# Nanobody substitutions against cysteine dioxygenase

The target is cysteine dioxygenase from Actinomadura.

Target sequence: MVPDLTMRGQDDPHGRAVAVRPPTAGQLAARVRELAARPDEWWRLVRFDADRPRNVPLDDETWLTTWLTTWPPGHGGTVHGGVSTLVAGELAVVTITERGVTERPLRANRVRVHGASQALTNPGPAFAVSLHAGVAR

Starting nanobody, numbered sequentially rather than by an antibody scheme: DVQLVESGGGVVQPGGSLRLSCVASGYTGSFDYMGWYRQAPGKEREKVAHIIIDDYTKYADSAKGRFTISRDESKNTVYLQMNSLRPEDTAAYYCRASPGDPLNAYWGQGTLVTVSS

Every structure and binding effect described here is computed, not measured.

## R96->W

Hypothetically, would R96->W make this binder worse or better at binding the target? Much worse, by prediction. In CDR3, R96 lies against target D60 and forms a salt bridge with it. Tryptophan is bulky and neutral, so it probably suits this acidic spot poorly. The mutant has no reliable pose, and the starting sequence remains the working design.

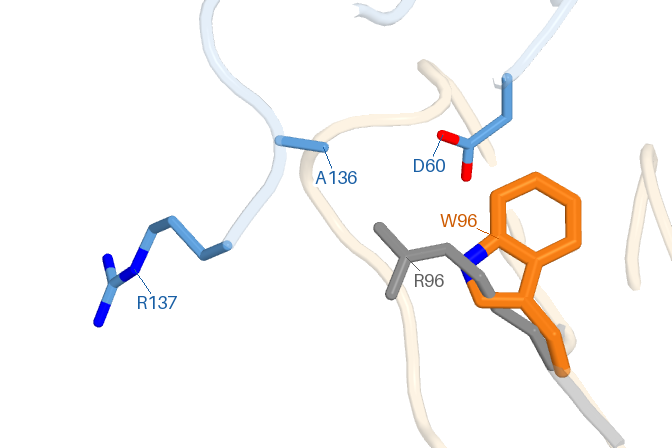
R96->W overlaid on the earlier pose near target D60, A136 and R137, with the old side chain gray, the new one orange and target residues blue. The close-ups each come from a single predicted structure, whose polar contacts are dashed; the text goes by what most predictions agree on, which may be fewer bonds.

## Y33->D and G100->L

Could you tell me whether Y33->D with G100->L tends to improve or spoil binding? The pair is predicted to spoil it badly and is dropped. In CDR1, Y33 covers target P57, D59 and D60 and hydrogen-bonds to the D60 backbone, while G100 in CDR3 only grazes target N55. Aspartate beside two acids could be repelled, but no dependable pose emerges, and either substitution may be responsible.

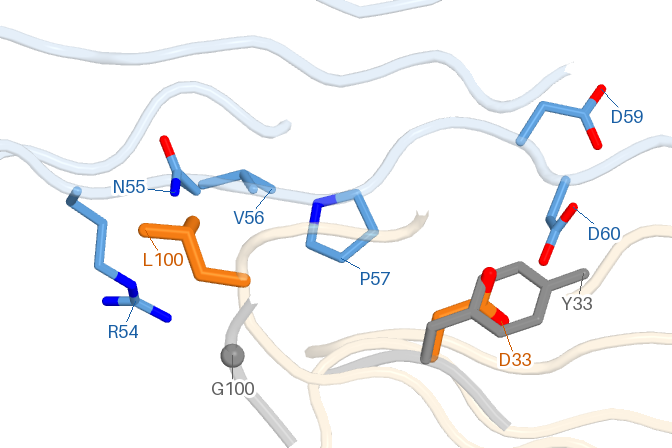
Y33->D and G100->L overlaid on the earlier pose near target N55, P57, D59 and D60.

## G100->K

How would you evaluate the effect of G100->K on affinity? Predicted affinity increases, and this becomes the working design. The glancing contact with target N55 becomes a hydrogen bond from the K100 backbone, although framework W107 leaves target P13. The lysine side chain finds no partner, so the benefit may come from restraining the loop.

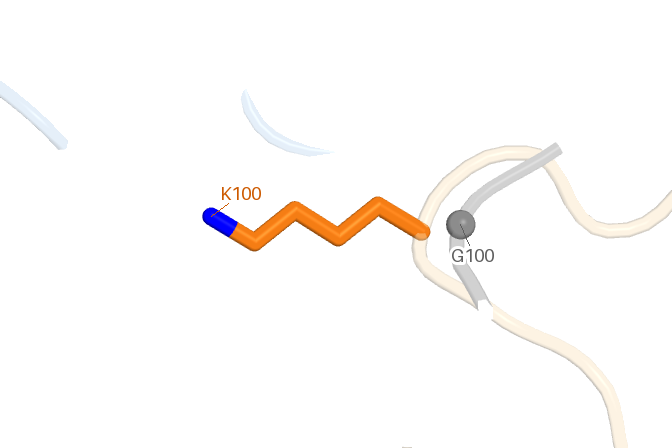
G100->K, with no target residue close enough to draw.

## P99->G

Would P99->G, also in CDR3, make binding worse or better? Better, in the model, so it is kept. Neither residue contacts the target steadily. The pose shifts, binder L103 gains a backbone-to-backbone hydrogen bond with target R137, and binder D32 loses its salt bridge to target R54. Removing the rigid proline may let the loop settle more favorably.

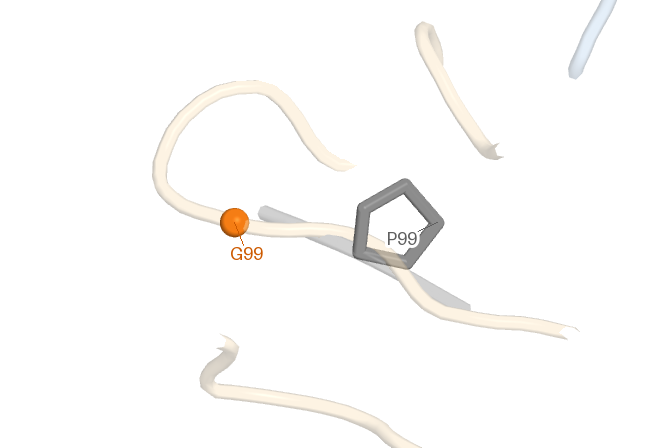
P99->G, with no target residue within drawing range.

## Y56->W and R96->I

Do Y56->W and R96->I together tend to improve or spoil binding? They are expected to spoil it severely and are discarded. Y56 in CDR2 rests on target L45, and R96 pairs with target D60. No credible pose results. Losing arginine again is a plausible cause, but the larger ring at 56 could also contribute.

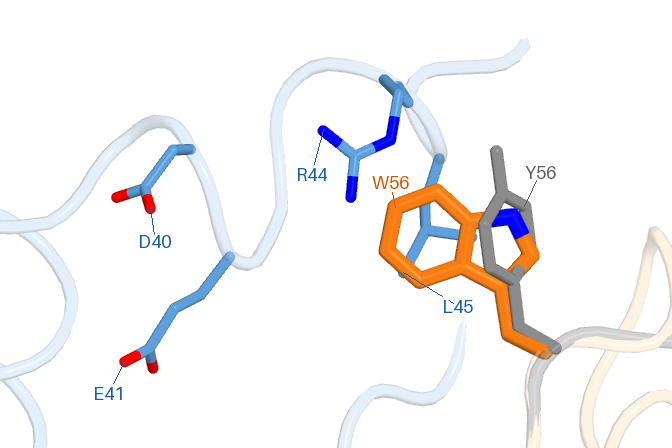
Y56->W overlaid on the earlier pose near target D40, E41, R44 and L45.

## D32->N

What does D32->N in CDR1 do to affinity? Computed affinity decreases, so D32 stays. Both residues lie against target P57, but the pose moves, bringing binder I52 onto P57 and binder K58 near the like-charged target R31. That repulsion may matter, as may losing a negative charge near target R54, though the working design has no salt bridge there to break.

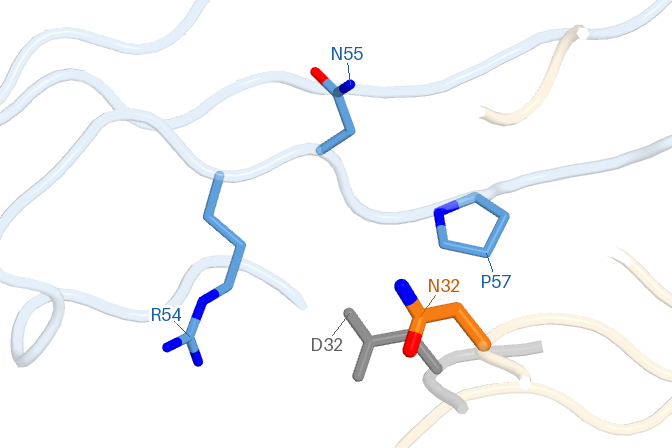
D32->N beside target R54, N55 and P57.

## P102->V

Hypothetically, is the binder worse or better with P102->V? Worse, by prediction, and proline is retained. At this CDR3 position, valine keeps the contact with target W67 but trades N55 for P57, and neighboring binder L103 loses target A136. The proline ring probably helps shape the loop for its neighbor.

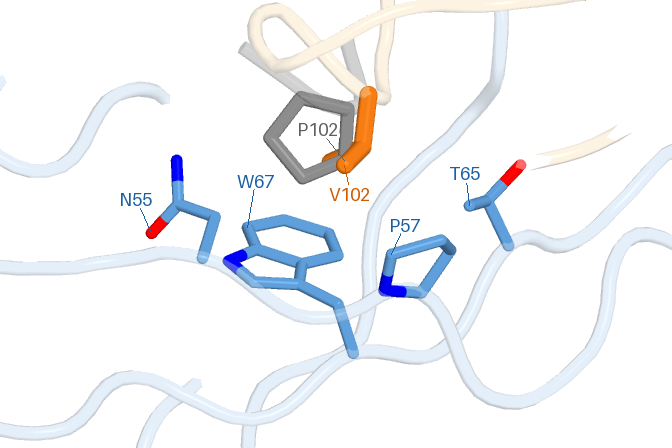
P102->V among target N55, P57, T65 and W67.

## H50->Y and D54->E

Can you say whether H50->Y with D54->E, both in CDR2, improves or spoils binding? The pair is modelled as spoiling it and is set aside. Y50 adds a hydrogen bond to target D59, and E54 preserves the salt bridge to target R47. Binder D32 also regains target R54. However, the shifted pose costs the binder its K58 bridge to D59, its Y33 bond to D60 and its L103 contact with A136. These losses may outweigh the gains, though neither substitution can be singled out.

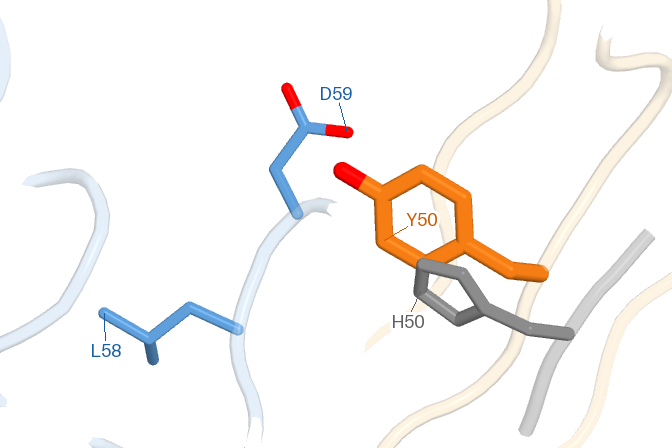
H50->Y beside target L58 and D59.

## M34->V and Y56->F

How does affinity respond to M34->V with Y56->F? It is predicted to increase, and both join the working design. Position 34 in CDR1 makes no steady target contact either way. F56, lacking the hydroxyl, lies against target R44 as well as L45. As the pose adjusts, binder I52 reaches target L58, binder P102 reaches P57, and binder D32 pairs with R54. Binder I53 and D54 let go of target L45 and R47, respectively. Better nonpolar packing is a reasonable explanation, but the credit belongs to the pair.

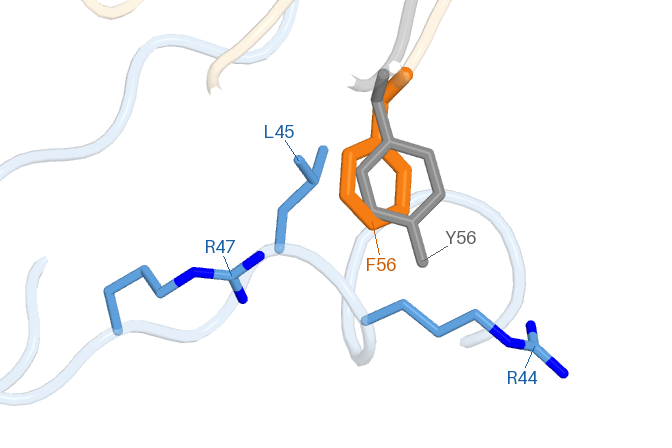
Y56->F beside target R44, L45 and R47.

## P102->K

Would P102->K leave the binder worse or better? Far worse, the prediction says, so it is rejected. Proline nestles against target N55, P57 and W67, whereas lysine merely brushes T6 in an altered pose. Binder L103 also loses target H80 and G134. As with valine, replacing the ring seems to disturb the neighboring contacts.

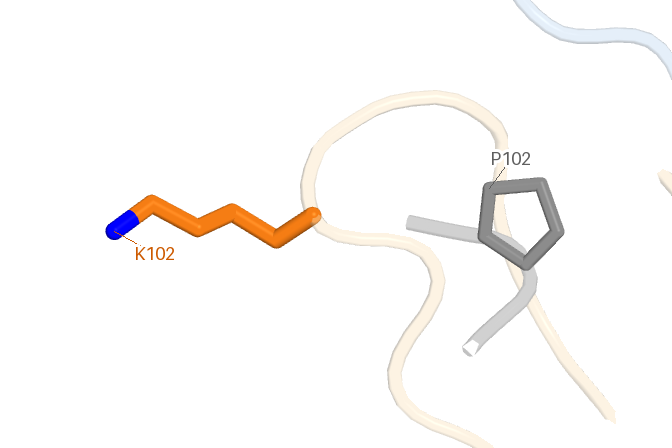
P102->K with the old binder overlaid on the new pose and no target residue near enough to draw.

## L103->T

Does L103->T in CDR3 tend to improve or spoil binding? It is computed to spoil it greatly, and leucine stays. L103 fits among target W67, H80, G134, V135 and A136, with its backbone bonded to R137. Threonine keeps only W67, and the binder shifts. A short polar side chain apparently cannot fill this largely nonpolar pocket.

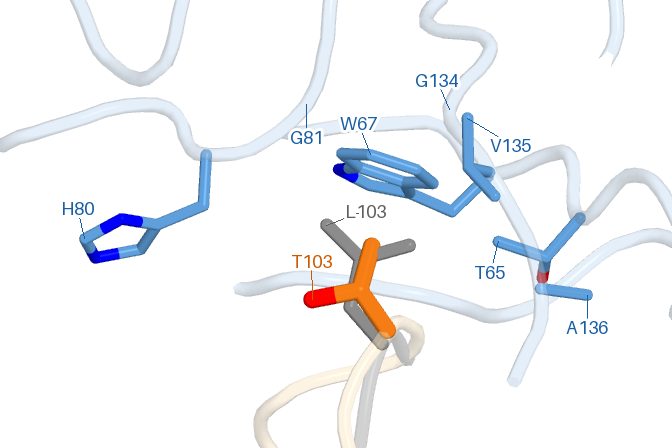
L103->T among target W67, H80, G134, V135 and A136.

## F56->L

What is the effect of F56->L on affinity? Expected affinity decreases, so F56 is retained. Leucine holds target L45 but loses R44, and in the adjusted pose binder Y37 and R96 both leave target T62. A flat aromatic ring probably spans the two helix residues better than a branched chain does.

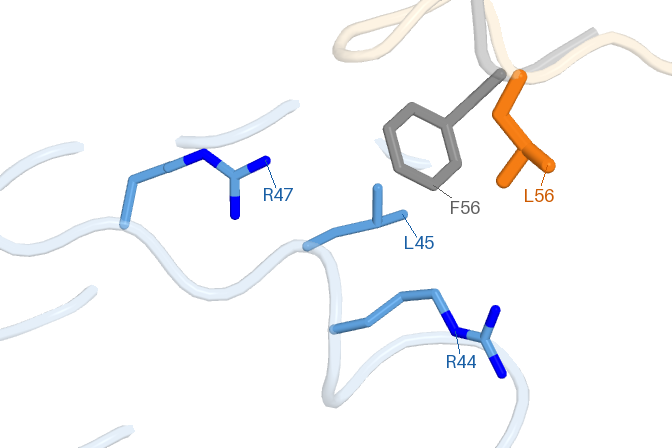
F56->L beside target R44, L45 and R47.

## A105->N

Hypothetically, would A105->N in CDR3 make binding worse or better? Much worse, in the model, and it is not kept. Alanine just skims target D60, and asparagine adds only faint contacts with A136 and R137. The pose changes, separating binder Y33 from target D59, binder K47 from E61 and binder P102 from P57. The local contacts explain little, though there may be too little room for asparagine.

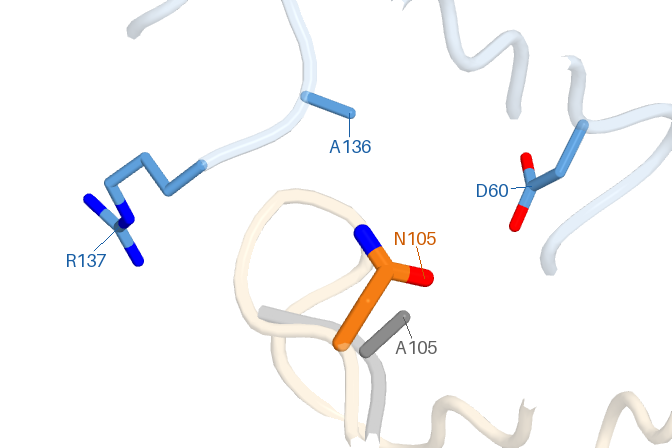
A105->N near target D60, A136 and R137.

## D32->F and D54->L

Could you tell me whether D32->F with D54->L improves or spoils binding? The prediction is that they spoil it badly, so both are dropped. Binder D32 pairs with target R54 and touches P57, while binder D54 now has no steady partner. Removing two acids near target arginines may undo a charge match, but without a trustworthy pose their roles cannot be separated.

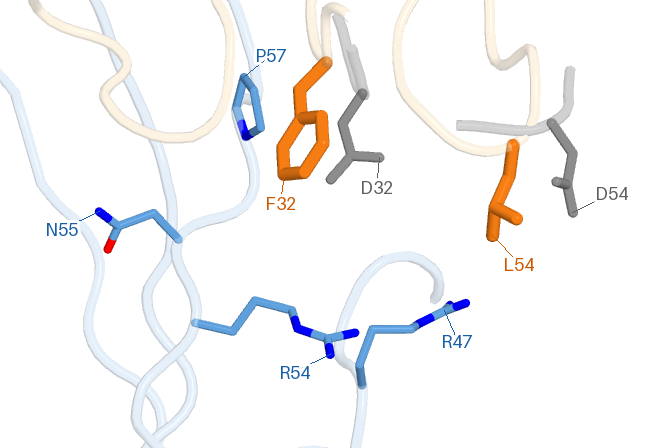
D32->F and D54->L near target R47, R54, N55 and P57.

## I52->E

How would you evaluate I52->E in CDR2? Predicted affinity decreases sharply, and isoleucine stays. I52 sits against target L45 and L58. Glutamate instead forms salt bridges with target R47 and R54, and binder D54 does likewise. In this rearranged pose, binder D32 loses R54 and P57, and binder Y33 loses D59. The new ion pairs seem a poor exchange for the nonpolar fit and CDR1 contacts.

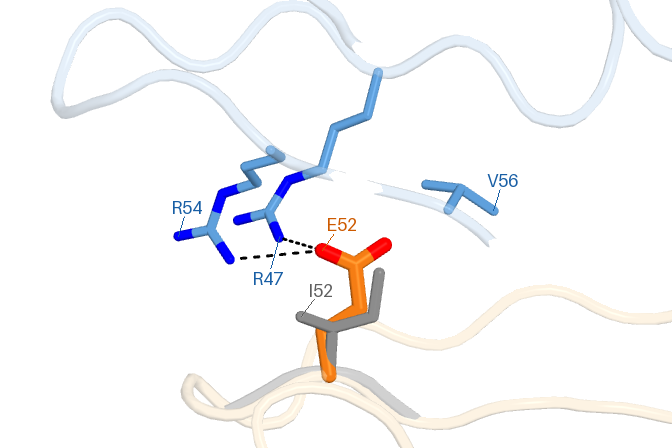
I52->E near target R47, R54 and V56, with the old binder overlaid on the new pose.

## K100->S and L103->E

Would K100->S with L103->E make the binder worse or better? Far worse, by prediction, so neither is adopted. S100 preserves the backbone hydrogen bond to target N55. E103 gains a salt bridge to target R137, but of the pocket contacts it keeps only H80. Given the threonine result, losing leucine is the likelier cause, although serine is not tested alone.

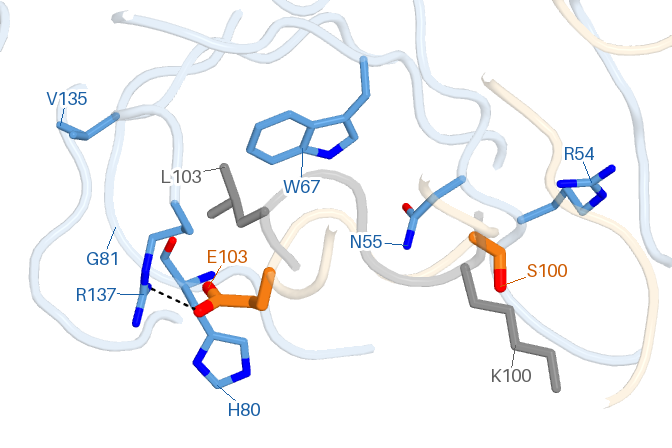
K100->S and L103->E near target N55, W67, H80, V135 and R137.

## The resulting design

The best design carries M34->V, Y56->F, P99->G and G100->K. It is predicted to bind far better than the starting nanobody, with a confidently modelled interface.

Final sequence: DVQLVESGGGVVQPGGSLRLSCVASGYTGSFDYVGWYRQAPGKEREKVAHIIIDDFTKYADSAKGRFTISRDESKNTVYLQMNSLRPEDTAAYYCRASGKDPLNAYWGQGTLVTVSS

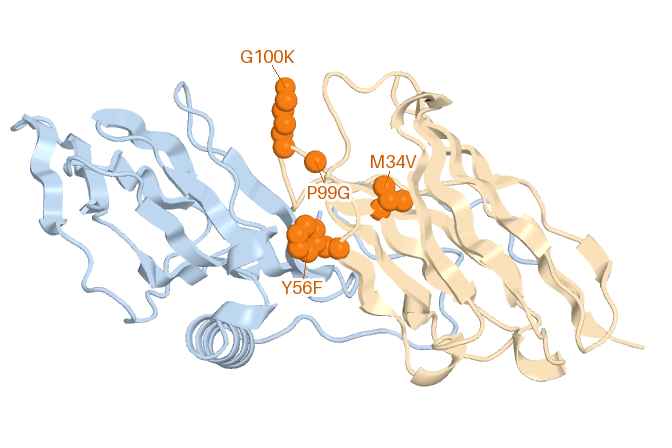
The final complex, with the target pale blue, the binder pale orange and the side chains that differ from the start as orange spheres.

## What this target wants

The predictions favor positive charges facing the target's acidic stretch: binder R96 at D60, K47 at D59 and E61, and K58 at D59. Binder Y33 and Y37 add hydrogen bonds to the D60 backbone, while the acidic binder D32 suits target R54. Only R96 and D32 among these are tested by single substitutions.

They also favor nonpolar side chains at two patches. Binder L103 fills the pocket around target W67, H80 and V135, supported by P102, and binder I52 and the aromatic F56 cover target R44, L45 and L58. Within CDR3, the preferred residues are a flexible glycine at 99, lysine over glycine at 100 and a small alanine at 105.

The changes to avoid, by these predictions, are replacing R96 or P102, neutralizing D32, and making positions 52 or 103 polar, even when a new salt bridge results.